# Side-chain swaps in a minibinder against the lactonase AiiA

The target was AiiA, a bacterial N-acyl homoserine lactonase that hydrolyses quorum-sensing signals.

Target sequence: MAEQRIRVGEIEIVSLTDTAGPFFTYSGAYPATPRETWEPFRAQHPECFAGEDGVFTRVGCFLVRAGDRTMLVDTGIGPGPVALFGHSRGQLMDELARWGTAPEDIQLVFLTHLHPDHVGWNLTEGKPSFPNARYIASQTDWEVFHSPEVKAAMEALVPSCIERDVTPLAELGVLDLIDGETDILPGVRAFPTPGHTTGHMSLHVVSGGQQALILGDVFHHPAQVQVNEICIAFDMDPQAAIQTRRRIVEWAAAEGMPLAGCHLLPHGLGRIARRDGTVAWEVL

Starting minibinder, 64 residues: MKKVTKKADIGMRPLIAKVLVMFPDDSDEEKEAKMRKSLSKHLKRFGYSDEDAENIIDKALSAL

The two are predicted to dock like this:
């Protein structure tokens, strides 16, 4: 049974799934990766495969409980339907309720980056979906996603996604923009993991001599742990994304620490383990 | 030949990705036609001439 929750000392990380399904093909999502590259991973990670060429895709969030503070990491696709994700509707609010968490209980929302599938529940009908929360995002990603060229492209991908789910956070007065390594909570520090987006940020969680990383989109598929050169079609800077994966693999394998990846299956909780002279993603 | 700016290049990537992921059953020719239409509209909106846009698109699509 795959773990849906982990503890890092006094800090708890709970996996939430907003939507999941066979939304893409391997050839469409990973167009630079030869099809034979995937064959060893069918036996290792059958959960990632839907038929011959389908890639089973999860859009997840993480709930972080640290003492009396509750933080949400990313906000999924929103109430939908979202055509890019099989016309699915996000289940984040139901997931929170299953873990005894009302939207009002969330004091912080940390956005790893500003792609549409990480911001979708930020607002509901123009008001914060998490009414008592401060929202935290990268200054760099804010600037990139508000540049006219990038904003236009994102909104062609998912209609109105920046204008509806991102831009209003600033004028509502609920947004804190960060730059570089930043303490978010006691035991939780944001750090740059650029490539997938220019301002992409991950979280380093440290408590009681234990540690974990909440990665965002450093990895989209467990094969990328072993073959760091595999790039999803949505990467803004594929070479930087590859370098970021290499650094995370080296660090996480050396420390043996748990990792949380919002697109990894079944719940995105795992570690990087040494296997047969290489490394592999190991589901917790 | 006018080089694409970094922000325009970043903006082209999701437009290409959209075609690849949303039309997986299209032929390569059908996908390329959709990509060219979308990318041309995008580049011309941001000040590229028809000739410069076509050259930029040719380079981007040859890398696929």
């Amino acid at each position: 049974m795959a773990e849906q929750r982990i503890r890092v000392g006094e800090i708890e990380i709970v996996s939430l799934t907003d939507t999941a399904g066979p939304f893409f093909t391997y050839s469409g999502a990973y167009p630079a990766t030869p099809r034979e590259t995937w064959e060893p991973f069918r036996a290792q990670h059958p959960e990632c495969f839907a038929g011959e060429d389908g890639v089973f895709t999860r859009v997840g969030c993480f709930l972080v409980r640290a003492g009396d503070r509750t933080m949400l990491v990313d906000t999924g696709i929103g109430p939908g339907p979202v055509a890019l994700f099989g016309h699915s509707r996000g289940q984040l609010m139901d997931e929170l309720a299953r873990w005894g968490t009302a939207p009002e209980d969330i004091q912080l929302v940390f956005l790893t980056h500003l792609h549409p599938d990480h911001v979708g529940w930020n607002l509901t009908e123009g008001k914060p979906s998490f009414p008592n929360a401060r929202y935290i995002a990268s200054q760099t990603d804010w600037e990139v996603f508000h540049s006219p060229e990038v904003k236009a492209a994102m909104e062609a991908l998912v209609p109105s996604c920046i204008e509806r789910d991102v831009t209003p956070l600033a004028e509502l007065g609920v947004l804190d923009l960060i730059d570089g390594e930043t303490d978010i909570l006691p035991g939780v520090r944001a750090f740059p993991t650029p490539g997938h987006t220019t301002g992409h940020m991950s979280l380093h969680v440290v408590s009681g001599g234990q540690q974990a990383l909440i990665l965002g989109d450093v990895f989209h598929h467990p094969a990328q742990v072993q073959v760091n050169e595999i790039c999803i079609a949505f990467d803004m800077d594929p070479q930087a994304a590859i370098q970021t994966r290499r650094r995370i693999v080296e660090w996480a394998a050396a420390e043996g620490m748990p990792l949380a990846g919002c697109h990894l299956l079944p719940h995105g909780l795992g570690r990087i383990a040494r296997r047969d002279g290489t490394v592999a993603w190991e589901v917790l | 030949m006018k080089k694409v700016t970094k922000k325009a290049d970043i903006g082209m990537r999701p437009l290409i990705a959209k075609v690849l992921v949303m039309f997986p059953d299209d032929s390569d020719e059908e996908k390329e036609a959709k990509m060219r239409k979308s990318l041309s509209k995008h580049l011309k909106r941001f000040g590229y001439s028809d000739e410069d846009a076509e050259n930029i698109i040719d380079k981007a699509l040859s890398a696929l």

The site comprised a largely helical stretch of the target from Ser147 to Leu157, a mostly loop segment from Ala233 to Pro238, and a patch from Phe24 to Pro31, with Ala83 and Leu84 nearby. The binder met this surface mainly through helix 1, with additions from the following loop and helix 2.

All structures and outcomes reported here were computed with a structural model and remain unverified by experiment. Each mutant was compared with its parent, the best design at that point.

## K18I

The model suggested that K18I left affinity for the target far lower than before. In the parent, Lys18 of binder helix 1 hydrogen-bonded to the backbone of target Ala156 and rested against Leu157. The mutant could not be placed reliably on the target. A short, branched hydrocarbon may have lacked the reach or the polar tip that suited this position. The swap was discarded.

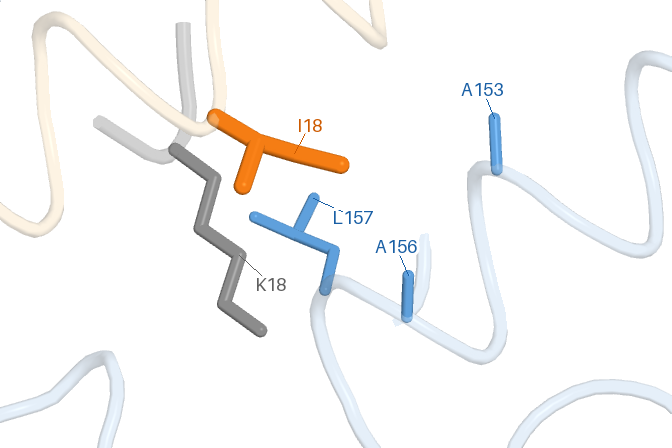
K18I beside target Ala153, Ala156 and Leu157, with the old side chain in gray, the new one in orange and target residues in blue. Throughout, dashed lines are the polar contacts of just the one model drawn; the text counts only contacts that most of the models share.

## I16V

Predicted binding after I16V was about the same. Although binder position 16 lay in helix 1, neither isoleucine nor valine made persistent contact with the target, which probably explains why removing a single carbon mattered little. Ile16 was retained.

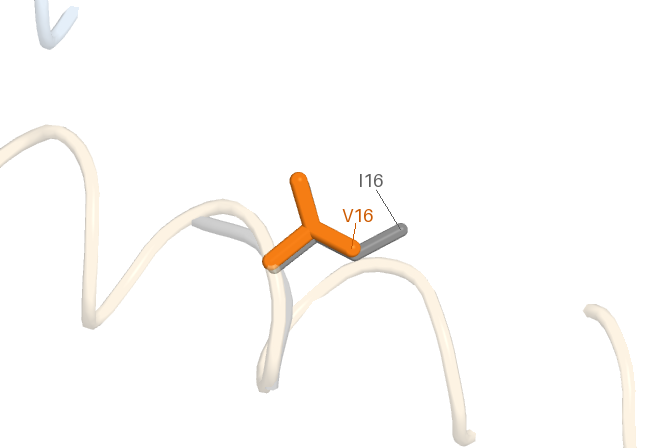
The I16V swap, with no target residue near enough to be drawn.

## D9Y+D25E

In summary, D9Y+D25E was a predicted improvement. Neither binder position, 9 in helix 1 or 25 in the loop, engaged the target steadily before or after. Elsewhere, binder Arg13 moved its hydrogen bond from the backbone of target Met236 to that of Asp235. The contacts did not clearly explain the gain, and neither swap could be credited alone. The double mutant became the parent.

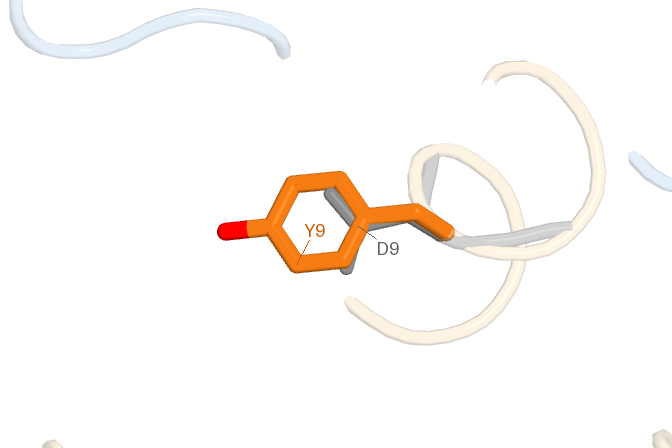
The D9Y swap, with no target residue close enough to appear.

## R13N

The modelled binding outcome for R13N, relative to the parent, was a large loss. Arg13 of binder helix 1 had hydrogen-bonded to the backbone of target Asp235 while lying against Met236 and Pro238. Asparagine bonded to the backbones of both Asp235 and Met236 but gave up the packing. Hydrogen bonds alone apparently could not replace the nonpolar contact offered by arginine's long side chain, and Arg13 stayed.

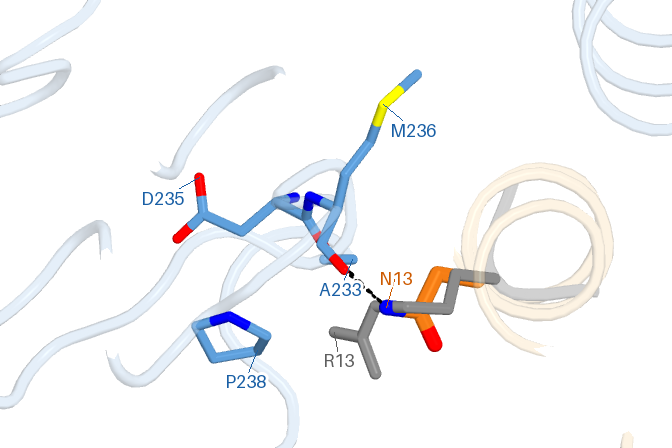
R13N with target Ala233, Asp235, Met236 and Pro238.

## A17L

If edited by A17L, the binder was expected to bind the target far less strongly. Ala17 of binder helix 1 sat against target Ala233 and Phe234, whereas the leucine mutant yielded no dependable binding arrangement. The likely reason was steric: a space that fitted a methyl group may have been too shallow for leucine. The parent was kept.

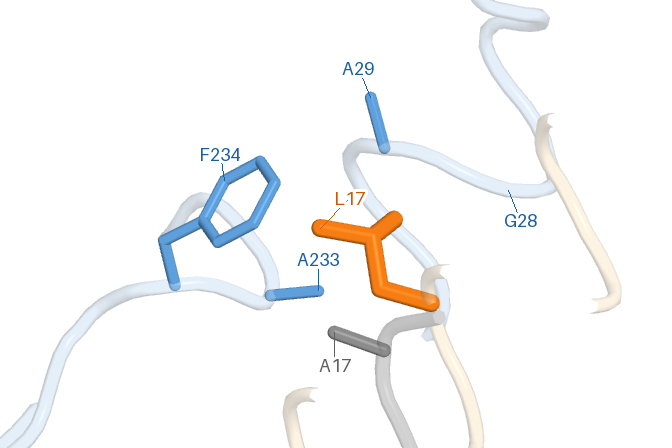
A17L among target Gly28, Ala29, Ala233 and Phe234.

## R13M

The model indicated that R13M left affinity much lower than the parent's. Methionine was a long, flexible replacement at this helix 1 position, but lacked the charged group with which binder Arg13 bonded to the backbone of target Asp235. No trustworthy placement of the mutant emerged. Taken with R13N, this suggested that the position needed both length and a hydrogen-donating tip, and possibly the positive charge itself. The swap was dropped.

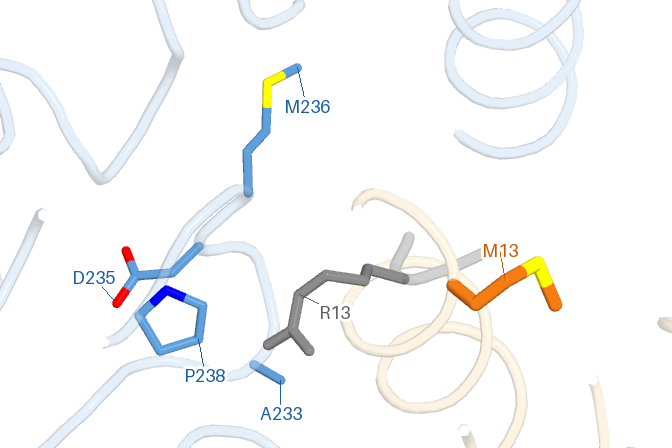
R13M laid onto the parent's pose, with target Ala233, Asp235, Met236 and Pro238.

## F46K

Computed binding after F46K was far weaker. Phe46 of binder helix 2 had covered target Pro148, Glu149 and Ala152, whereas lysine only grazed Pro148. In helix 1, binder Pro14 gained contact with target Ala153 and binder Ile10 lost target Val150. A broad ring seemed to suit this helical surface better than a flexible cation, despite the nearby glutamate. Phe46 was retained.

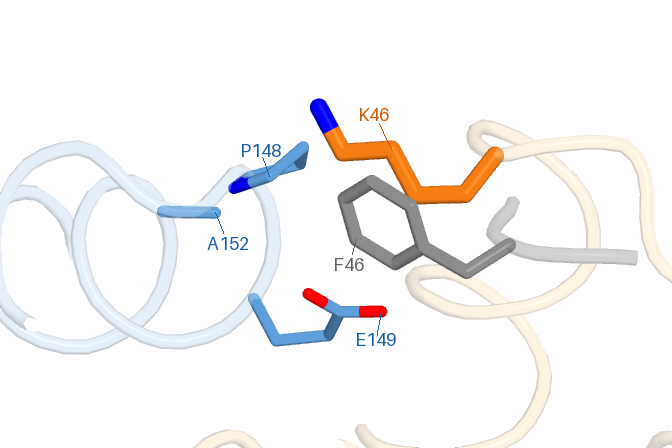
F46K facing target Pro148, Glu149 and Ala152.

## G11S

G11S amounted to a predicted improvement. Gly11 of binder helix 1 had only brushed target Glu149, Val150 and Ala153, while serine settled against Glu149 and Val150. The small side chain plausibly filled a gap, and replacing flexible glycine may also have steadied the helix. Ser11 was carried forward into the new parent.

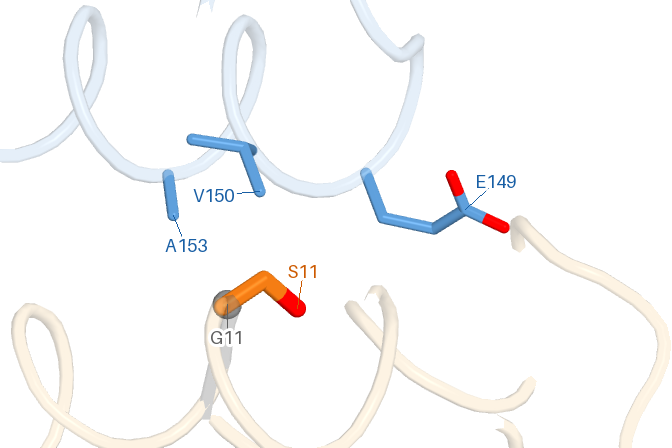
G11S next to target Glu149, Val150 and Ala153.

## K18R

Against the parent, the predicted binding outcome for K18R was essentially a wash. Arginine at this position in binder helix 1 preserved the contact with target Leu157 but lost the hydrogen bond to the Ala156 backbone. That bond therefore appeared dispensable, and the earlier loss with isoleucine more likely reflected length, shape or charge. Lys18 remained.

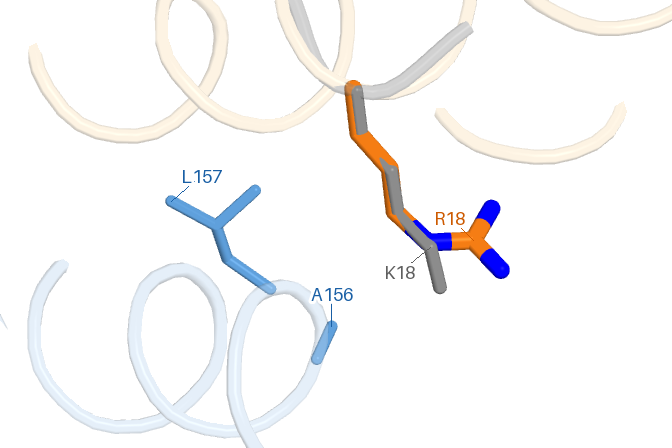
K18R alongside target Ala156 and Leu157.

## V21L+F46A

If given V21L+F46A, the binder was predicted to hold the target much less strongly. In binder helix 1, Leu21 kept valine's contacts with target Phe24, Gly28 and Phe234 and added Ala29. In helix 2, Ala46 surrendered the ring's packing against target Pro148, Glu149 and Ala152, leaving a faint touch on Glu149. Loss of the ring was a plausible cause given F46K, although V21L was not examined alone and may have contributed. Neither swap was kept.

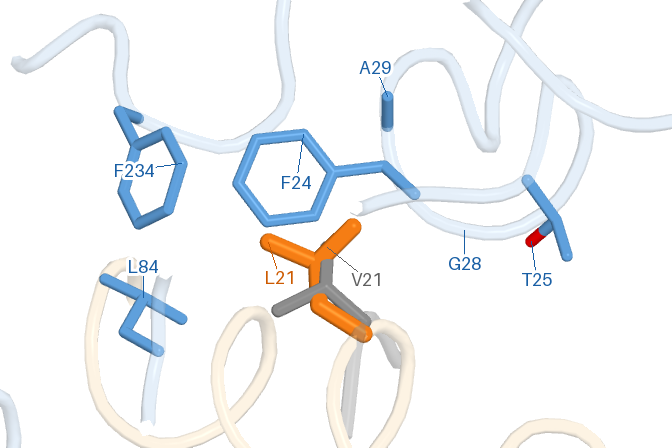
V21L with target Phe24, Thr25, Gly28, Ala29, Leu84 and Phe234.

## M22I

The model suggested that M22I left affinity roughly where it had been. Met22 of binder helix 1 had leaned on target Ala83 and Leu84, while the shorter isoleucine scarcely reached Leu84. This contact therefore seemed to contribute little. The parent kept methionine.

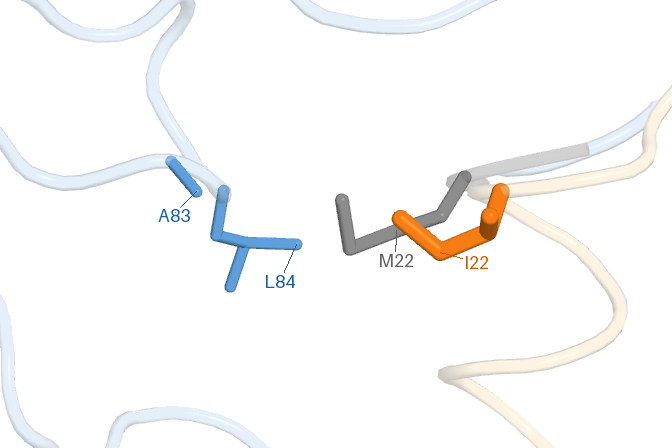
M22I near target Ala83 and Leu84.

## P14I

Modelled binding after P14I was stronger. Pro14 of binder helix 1 had rested on target Met154, whereas isoleucine spanned Ala153, Met154 and Leu157. Binder Lys18 also gained packing against target Ala156. The larger aliphatic side chain probably covered this hydrophobic patch more fully, and removing proline restored a backbone amide hydrogen that may have helped the helix. This mutant became the parent.

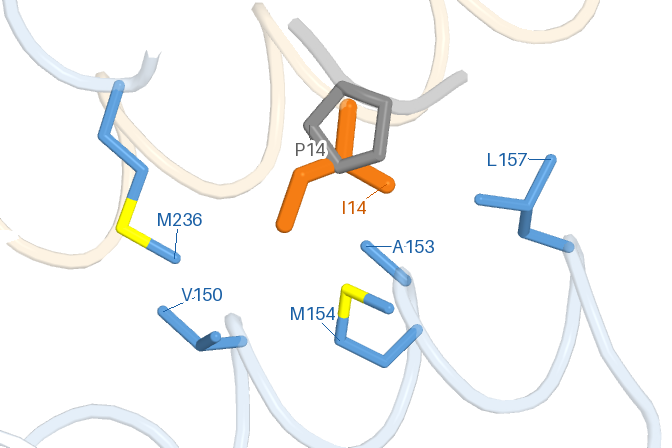
P14I amid target Val150, Ala153, Met154, Leu157 and Met236.

## L15R+P24E

In summary, L15R+P24E was a severe predicted setback. Leu15 of binder helix 1 had contacted target Ala153, and Pro24 of the binder loop had contacted target Thr25. With both nonpolar residues replaced by charged ones, the model could not settle on a reliable complex. The cost of burying charge, or the loss of proline's rigidity, might have been responsible, but the two swaps could not be separated. Both were discarded.

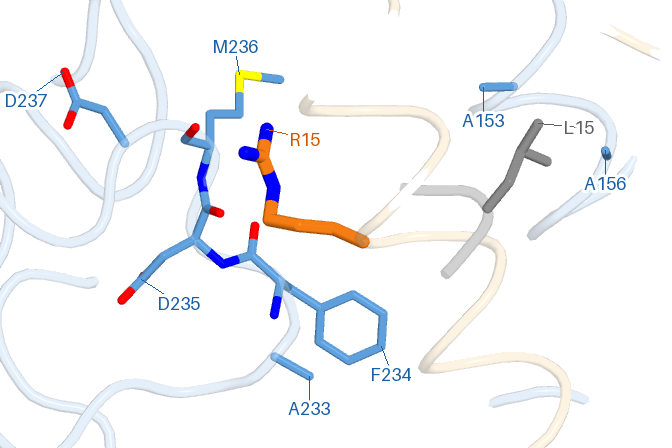
L15R laid onto the parent's pose, with target Ala153, Ala156 and Ala233 through Asp237.

## A17I

The computed binding outcome for A17I, compared with the parent, was a loss. Isoleucine in binder helix 1 met the same target residues as alanine, Ala233 and Phe234, so the contacts alone did not explain the decline. Together with the larger loss for A17L in an earlier parent, it suggested limited room at this position. Ala17 was retained.

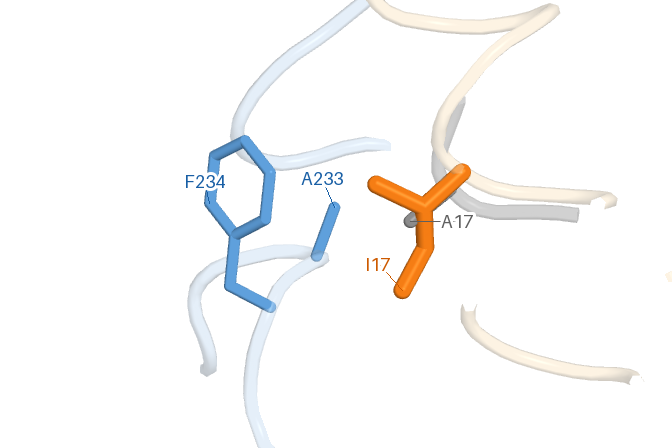
A17I against target Ala233 and Phe234.

## The resulting design: D9Y+G11S+P14I+D25E

The best design overall carried D9Y+D25E, G11S and P14I. It was predicted to bind far better than the starting design, and its interface was modelled with confidence.

Final sequence: MKKVTKKAYISMRILIAKVLVMFPEDSDEEKEAKMRKSLSKHLKRFGYSDEDAENIIDKALSAL

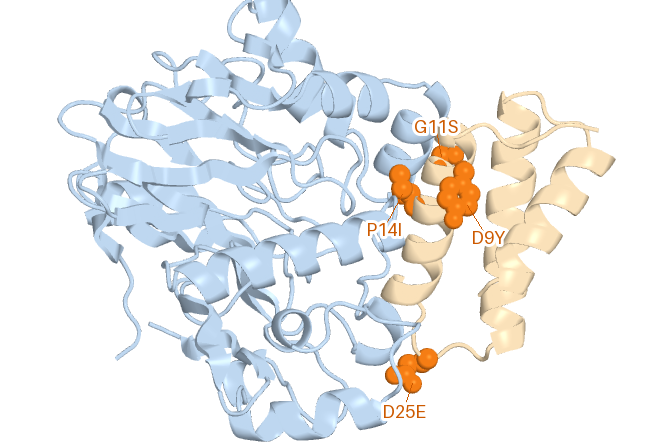
The whole final complex, with the target in pale blue, the binder in pale orange and side chains that differ from the start as orange spheres.

The predictions favored a binder that packed closely along the target's Pro148 to Leu157 helix. On the binder, this meant serine over glycine at position 11, isoleucine over proline at 14, a long cationic lysine or arginine at 18, and the aromatic Phe46. Against the target's Ala233 to Pro238 segment, they favored binder Arg13, which combined packing with a backbone hydrogen bond, and a small alanine at 17.

Binder Lys7, Ile10, Leu15, Leu20, Val21, Pro24 and His42 completed the interface, although none was varied alone. Tyr9 and Glu25 were favored as a pair without steady target contact, while positions 16 and 22 tolerated conservative swaps. The predictions argued against added bulk at 17, a shorter or purely nonpolar residue at 13, isoleucine at 18, removal of the ring at 46, and charges introduced together at 15 and 24.